# Fitting a minibinder to a DUF2019 protein

Let's begin with the surface our binder covers. The target, a DUF2019 domain-containing protein from Bacteroidota, presents a mostly helical face, with aromatic and aliphatic side chains bordered by charged and polar ones. An 80-residue minibinder lies across it, mainly using its second and third helices.

The target: MDKLITDYIELATNHVELLFDGDSKKANKIHKKLMDIVLKIRKDKSLHGLYFDLLENKIITVRMWTAVEFSNTFEEKALRKLIEIEKLDSILSLTAYSLIDSIKKGMIKKVNWIDE

The starting binder: DFLEKILKLVKKMLSEGPTKEEAKELMREIIDEFMKKYDLDDDQVLRFIFYLGALYAMTKQGKWKYNEKKIKEFLKDVLS

Computed backbone of the complex, before any changes:
Amino acid sequence: MDKLITDYIELATNHVELLFDGDSKKANKIHKKLMDIVLKIRKDKSLHGLYFDLLENKIITVRMWTAVEFSNTFEEKALRKLIEIEKLDSILSLTAYSLIDSIKKGMIKKVNWIDE
Amino acid sequence: DFLEKILKLVKKMLSEGPTKEEAKELMREIIDEFMKKYDLDDDQVLRFIFYLGALYAMTKQGKWKYNEKKIKEFLKDVLS
């Protein structure tokens, strides 16, 4: 599997753990790295299918991050995935609820991957 | 001041009183108030949501005790 995809999965997975440690500066670093990796994946069309498949990844935080990134491109699918996560009585249900609310309000303005 | 308003809401959200549904509403109120005050980009909104959601989870799991100093640092970091 491409290194960009595996790095994305690893960093999205670790993002939650770093937040649980209460280290906002480390969490912000990981957040910025995730955004940089997404930019690189978006510029490499050969990776788009692999990245899209992450909407079904076994790791909840990977699904959440990927759904957020597709919130403009595939809004209906992204919201459906976040609603699924919210309905799981998971530790991330408040996060999923707030992401859904913010996407519906237009507070999150991701680039449309199709128009590139 | 505005920061003290947000800190009161966060403290209430993380306390033992609210149900999960009440905590969701408090979190929405916090985000809405922050967005009214500042013109945040989507990266800042995401950092805010992920951090607050994680704090709630850690508090309910007993892994984190309320620490106002850490919350103040985070809020300032979001704005920087």
């Amino acid at each position: 599997m491409d290194k960009l995809i595996t790095d994305y999965i690893e960093l999205a997975t670790n993002h939650v753990e770093l937040l649980f440690d209460g280290d906002s500066k480390k969490a912000n670093k990981i957040h910025k790295k995730l955004m940089d990796i997404v930019l690189k994946i978006r510029k490499d069309k050969s990776l788009h299918g692999l990245y899209f498949d992450l909407l079904e990844n076994k790791i909840i935080t990977v699904r959440m991050w990927t759904a957020v990134e597709f919130s403009n491109t595939f809004e209906e699918k992204a919201l459906r995935k976040l609603i699924e996560i919210e309905k799981l009585d998971s530790i991330l249900s408040l996060t999923a609820y707030s992401l859904i609310d913010s996407i519906k309000k237009g507070m999150i303005k991701k680039v449309n991957w199709i128009d590139e | 001041d505005f920061l003290e308003k947000i800190l009161k809401l966060v403290k209430k959200m993380l306390s033992e009183g609210p149900t999960k549904e009440e905590a969701k509403e408090l979190m929405r109120e916090i985000i809405d108030e922050f967005m009214k005050k500042y013109d945040l980009d989507d990266d800042q909104v995401l950092r805010f949501i992920f951090y607050l959601g994680a704090l709630y989870a850690m508090t309910k799991q007993g892994k984190w005790k309320y620490n106002e100093k850490k919350i103040k640092e985070f809020l300032k970091d979001v704005l920087s």

Every structure and binding effect here comes from calculation, not experiment. Each mutant is built from the working design, the best so far, and its changes carry forward only if it outperforms that design.

## 1. E25->Y, R28->M, V45->M

Together, E25->Y, R28->M and V45->M leave predicted affinity about level. M28 removes a positive charge near target K105 and lies against target Y97, S98 and D101. Position 45 trades target I108 for M107, while Y25 stays peripheral. We keep the starting design.

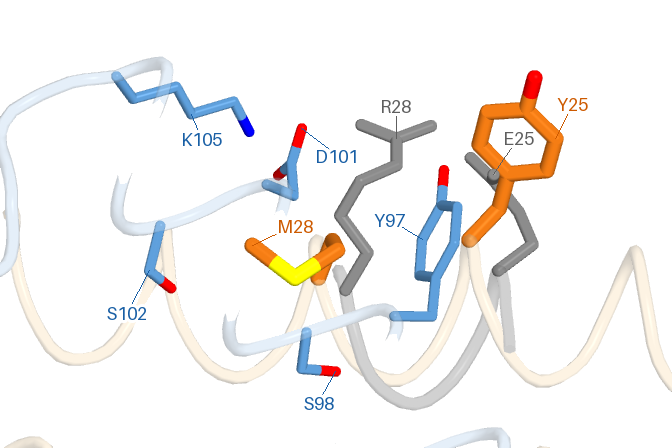
R28->M and E25->Y near target Y97, D101 and K105, with old side chains gray, new ones orange and target residues blue. In every panel, a dashed line is a polar contact in that particular model; only those that persist from model to model count as bonds in the text.

## 2. M27->V, I49->M

The pair M27->V and I49->M is disfavored by the calculation. V27 keeps target L94 but no longer reaches S98, and M49 lets go of target T95. Either loss of packing could be responsible.

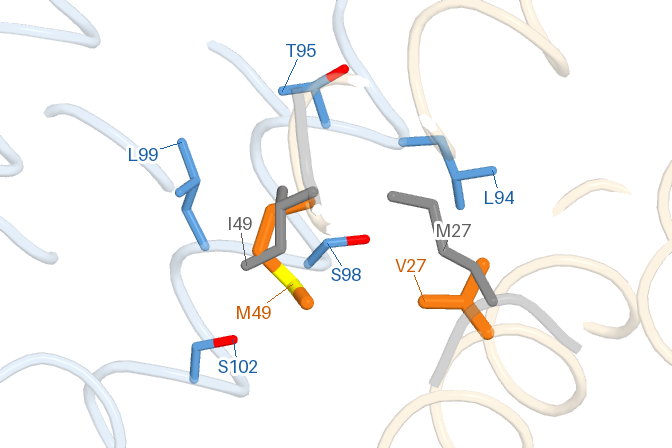
I49->M and M27->V beside target L94, T95, S98 and L99.

## 3. D42->S, D77->E

With D42->S and D77->E, predicted affinity is higher. Early in helix 3, S42 adds packing and a backbone hydrogen bond to target loop residue K109, while E77 preserves the bond to target S24. The loop contact is a plausible explanation, though it isn't isolated. Both changes enter the working design.

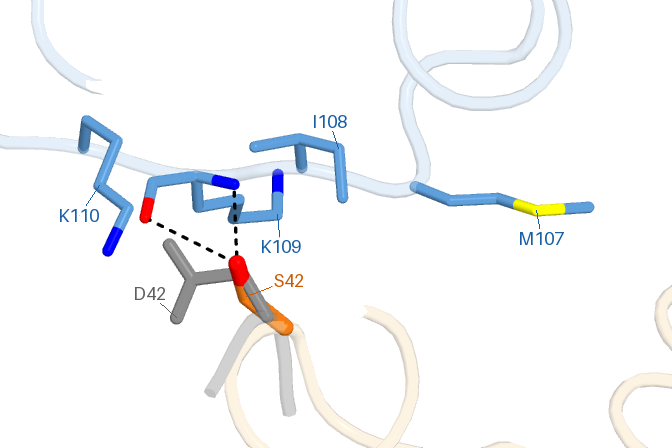
D42->S beside target M107, I108, K109 and K110.

## 4. K20->Y, S80->N

Next, K20->Y and S80->N make little predicted difference. Position 20 gives up a salt bridge with target D89 for hydrogen bonds to target E86 and the S93 backbone, perhaps an even trade. Position 80 has no lasting contact either way.

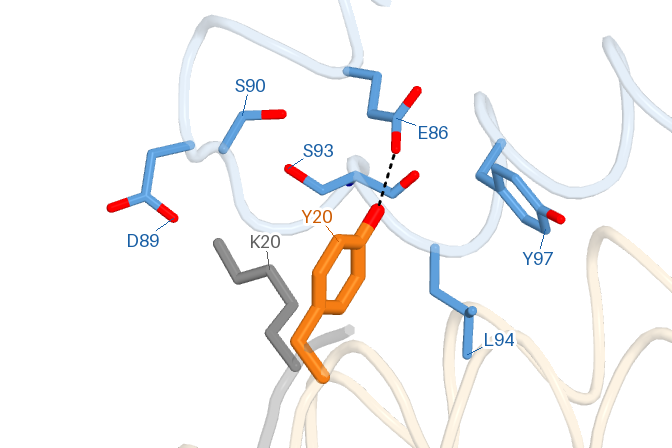
K20->Y among target E86, D89, S93 and L94.

## 5. E25->V, F50->L

E25->V with F50->L is predicted to diminish binding. On helix 3, F50 nestles among target H15, M64, W65, T95 and L99; leucine reaches only H15 and W65. An underfilled pocket seems likely, although V25 also forfeits a hydrogen bond to target Y97.

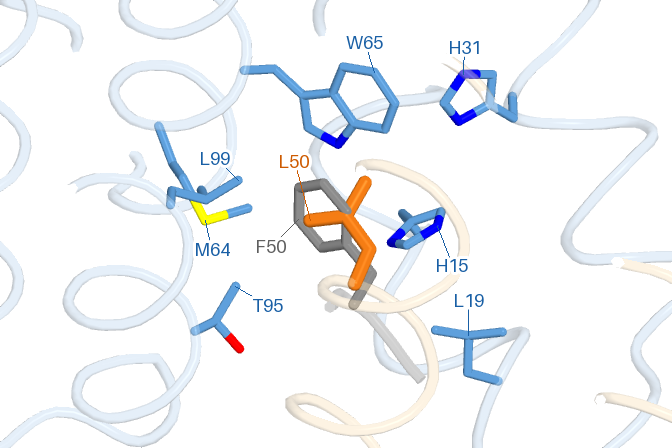
F50->L among target H15, M64, W65, T95 and L99.

## 6. L46->V, Y51->F

The calculation is largely indifferent to L46->V plus Y51->F. V46 keeps target I108 and exchanges H31 and V68 for W65, while F51 adds target L19. Both new side chains are hydrophobic, and the rearranged packing may simply balance out.

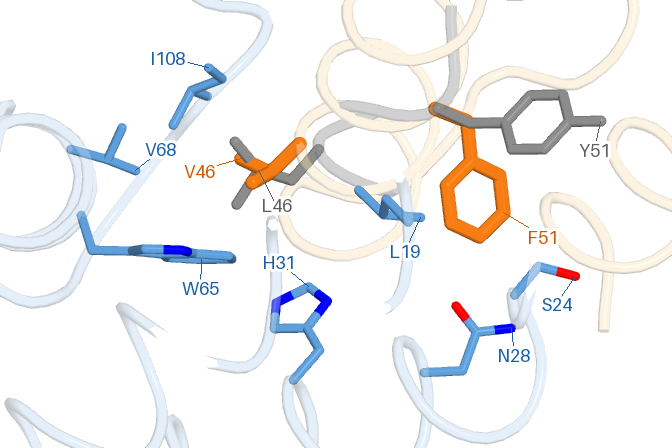
L46->V and Y51->F near target L19, W65, V68 and I108.

## 7. K24->Y, R28->E

After K24->Y and R28->E, predicted affinity holds steady. Y24 replaces the salt bridge to target E86 with a hydrogen bond. E28 bonds to target Y97, but swaps one like-charged target neighbor, K105, for another, D101, which may cancel any benefit.

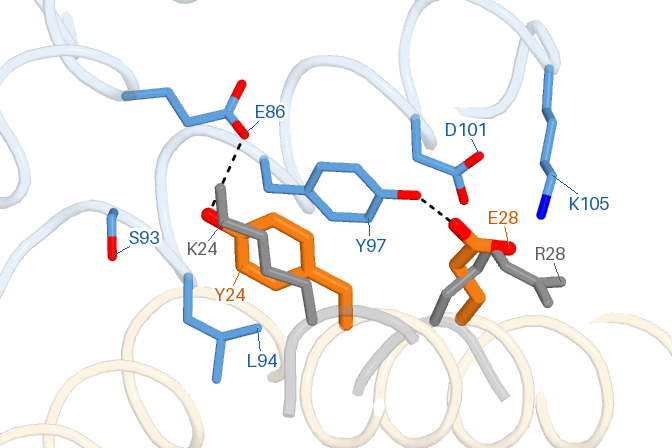
K24->Y and R28->E facing target E86, Y97, D101 and K105.

## 8. S42->M, G53->L

Now take S42->M and G53->L: predicted affinity is far lower. M42 lies along the target loop but loses the bond to its K109 backbone. L53 pushes against target F20, I91 and T95, where glycine hardly made contact. Crowding, the missing bond or both may be to blame.

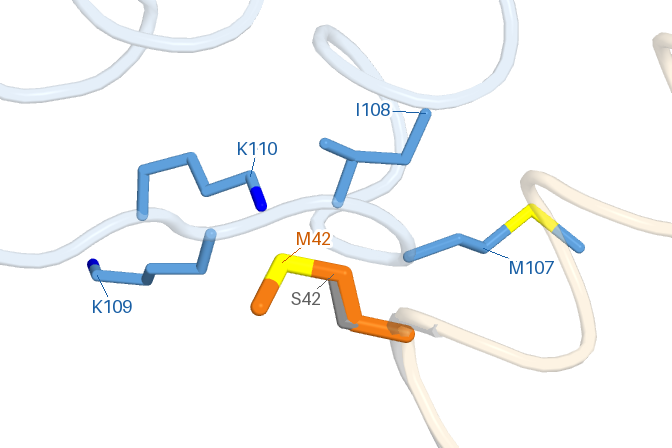
S42->M alongside target I108, K109 and K110.

## 9. K20->Y, A23->W, K24->Q

The calculation disfavors the helix 2 trio K20->Y, A23->W and K24->Q. W23 settles against target L94, while Q24 loses that contact and reduces the target E86 salt bridge to a hydrogen bond. Y20 repeats its contacts from mutant 4, where it was tolerated, so suspicion leans toward the other changes or the combination.

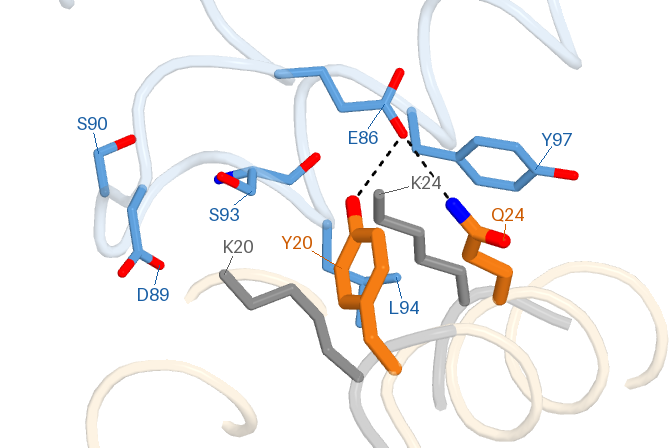
K24->Q and K20->Y near target E86, D89, S93 and Y97.

## 10. D43->L, I49->H, E77->L

Combining D43->L, I49->H and E77->L is predicted to diminish binding sharply. The leucines cannot keep the hydrogen bonds to target H31 and S24. H49 bonds to target S98 and S102 but leaves T95. The new bonds apparently fail to repay those losses.

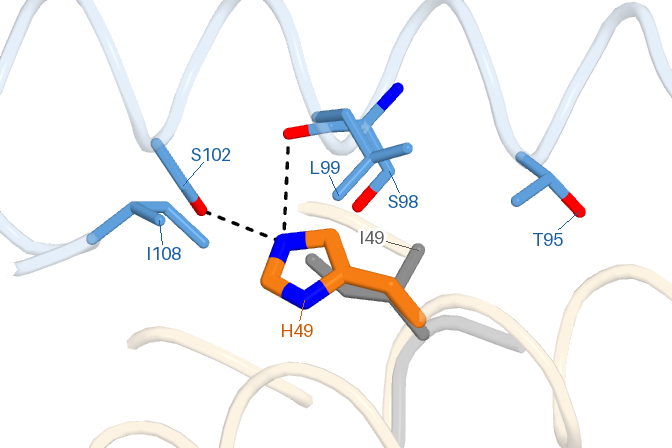
I49->H among target T95, S98, L99 and S102.

## 11. E25->L, D43->S, V45->E

Predicted affinity scarcely moves with E25->L, D43->S and V45->E. Positions 25 and 43 surrender hydrogen bonds to target Y97 and H31, while E45 gains one to target S102 and still touches M107. Neither lost bond looks indispensable.

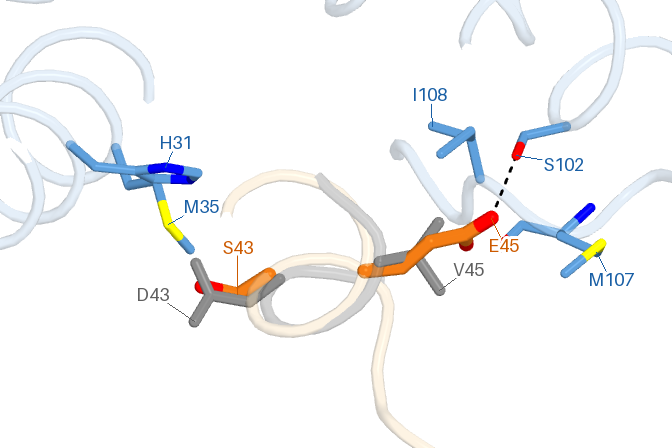
V45->E and D43->S near target H31, M35, S102 and M107.

## 12. I49->L, A57->E

For I49->L with A57->E, predicted affinity is lower. Like methionine and histidine before it, L49 misses target T95, hinting that isoleucine's branching suits this spot. E57 loses target F20 and places a charge beside the target's hydrophobic I91, another possible cost.

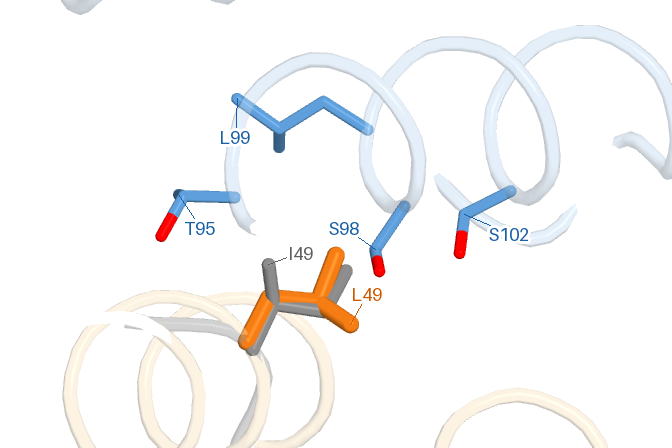
I49->L beside target T95, S98 and L99.

## 13. K20->Y, F50->W, A57->P

K20->Y, F50->W and A57->P together are predicted to boost binding. The larger W50 ring gives up target L99 but adds V16, L19 and T61. Y20 again bonds to target E86 and S93, and P57 keeps target I91 while leaving F20. Given mutants 4 and 5, a fuller pocket is an attractive explanation, but tryptophan isn't tested alone. All three changes join the working design.

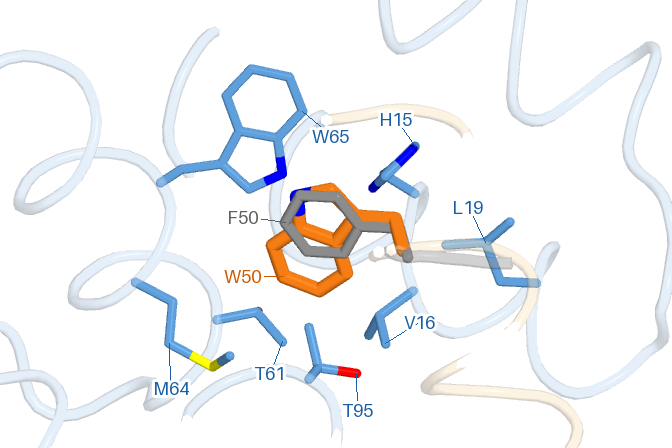
F50->W among target H15, V16, L19, T61, M64 and W65.

## 14. V45->T, M58->W

V45->T plus M58->W lowers predicted affinity. The more polar T45 retains target I108 but drops M107; the bulkier W58 retains target F20 but drops I91. Each old side chain spanned two hydrophobic partners, which may matter, although position 45 tolerated losing one earlier.

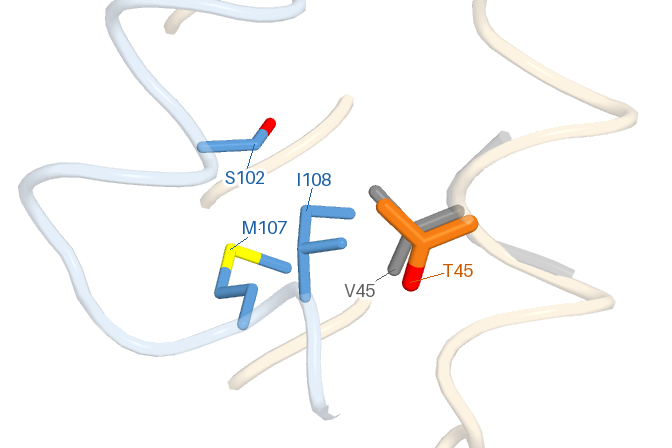
V45->T beside target S102, M107 and I108.

## 15. M13->A, D43->N, F74->W

The set M13->A, D43->N and F74->W is strongly disfavored by the calculation. N43 loses the bond to target H31, but so did serine in mutant 11 without an overall penalty. Positions 13 and 74 at most graze the target, so the contacts don't explain a drop this large.

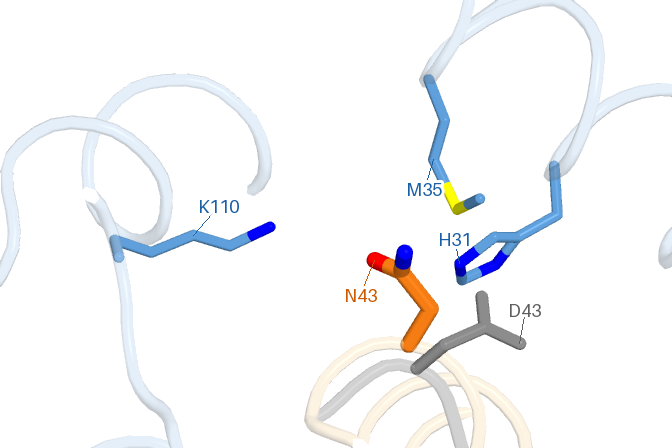
D43->N near target H31, M35 and K110.

## 16. A23->V, G53->R

With A23->V and G53->R, predicted affinity is much lower. R53 hydrogen-bonds to target S98 and the L94 backbone, yet binder positions 23 and 27 loosen from target L94, and Y20 loses its bond to target E86. Arginine may be wedging helix 2 away.

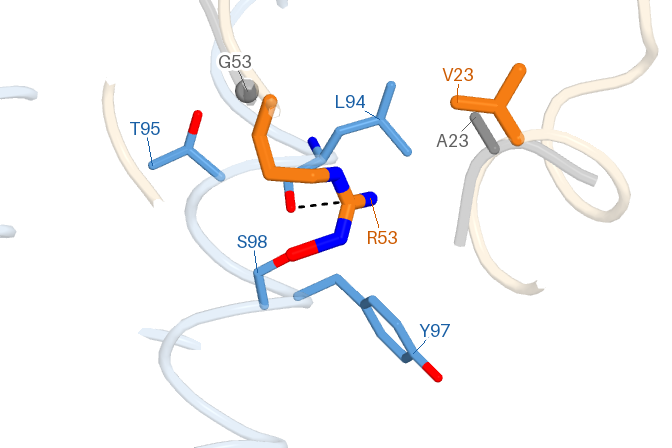
G53->R and A23->V around target L94, T95 and S98.

## 17. L46->F, E77->N

The calculation heavily disfavors L46->F with E77->N. F46 gains target H31, W65 and L99 but abandons I108, and position 77 shifts its hydrogen bond from target N28 to S24. The ring may fit awkwardly, though the contacts alone don't account for the penalty.

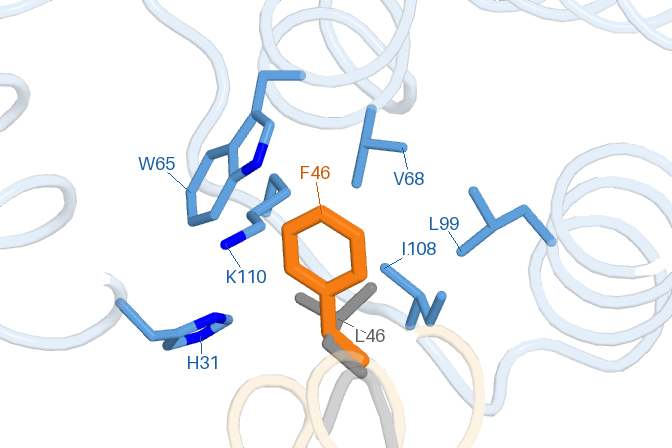
L46->F among target H31, W65, V68, L99 and I108.

## 18. K24->W, R47->S, M58->V

Introducing K24->W, R47->S and M58->V is predicted to diminish binding greatly. W24 cannot form the salt bridge with target E86. The shorter S47 withdraws from target N28 and H31, and V58 from target F20 and I91. These losses probably add up.

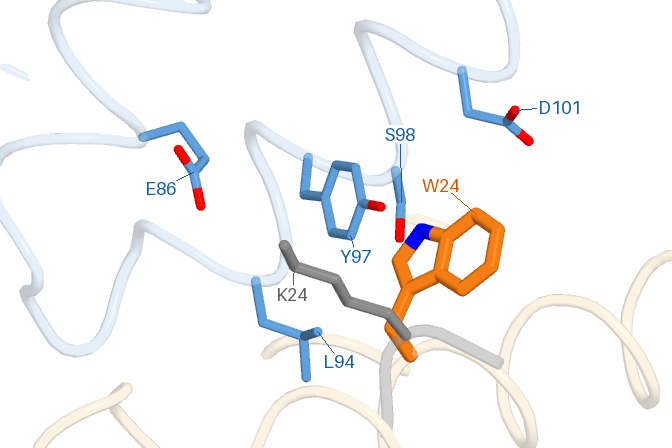
K24->W near target E86, L94, Y97 and D101.

## 19. D43->K, G53->H

Under D43->K and G53->H, predicted affinity falls steeply. K43 loses the bond to target H31. H53 presses against target L94, T95 and S98, while binder Y20 and M27 lose their holds on target E86 and L94, respectively. This echoes mutant 16 and again suggests crowding.

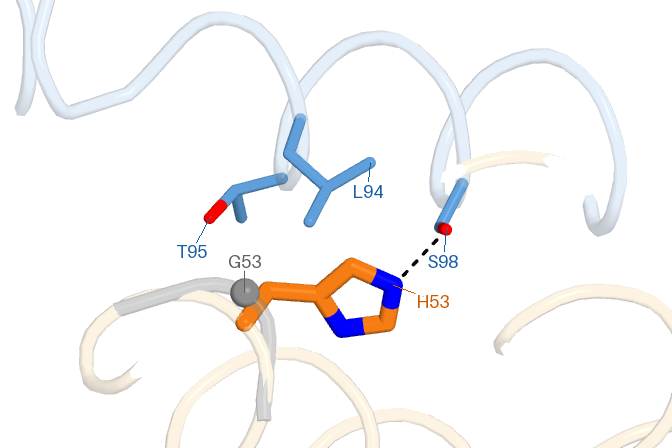
G53->H against target L94, T95 and S98.

## What this target wants

Our best design is mutant 13, which carries K20->Y, D42->S, F50->W, A57->P and D77->E. Its predicted affinity is higher than the starting binder's, and its interface is modelled with confidence.

Its sequence: DFLEKILKLVKKMLSEGPTYEEAKELMREIIDEFMKKYDLDSDQVLRFIWYLGALYPMTKQGKWKYNEKKIKEFLKEVLS

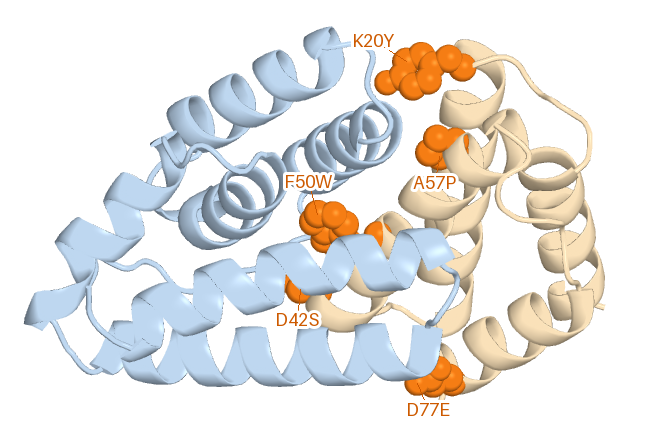
The final complex, with the target pale blue, the binder pale orange and side chains that differ from the start as orange spheres.

So what do the predictions favor? Since changes came in groups, we can only infer each position's preference. Helix 3 carries the hydrophobic center: a large aromatic at 50 for the pocket around target W65, isoleucine at 49 against target T95 and L99, a modest aliphatic at 46 against target I108, and methionine at 58 spanning target F20 and I91.

Around that center, the favored design uses serine at 42 to bond with the target loop backbone, a long side chain at 47 and glutamate at 77. On helix 2, Y20 and K24 engage target E86, while M27 covers target L94. Binder positions 25, 28 and 45 appear more forgiving.

The predictions argue most consistently for keeping glycine at 53, since every mutant with a bulky residue there fares far worse. They also discourage shrinking 50, reshaping 49 or placing an aromatic ring at 46. On this surface, added bulk seems to pay only where there is room for it.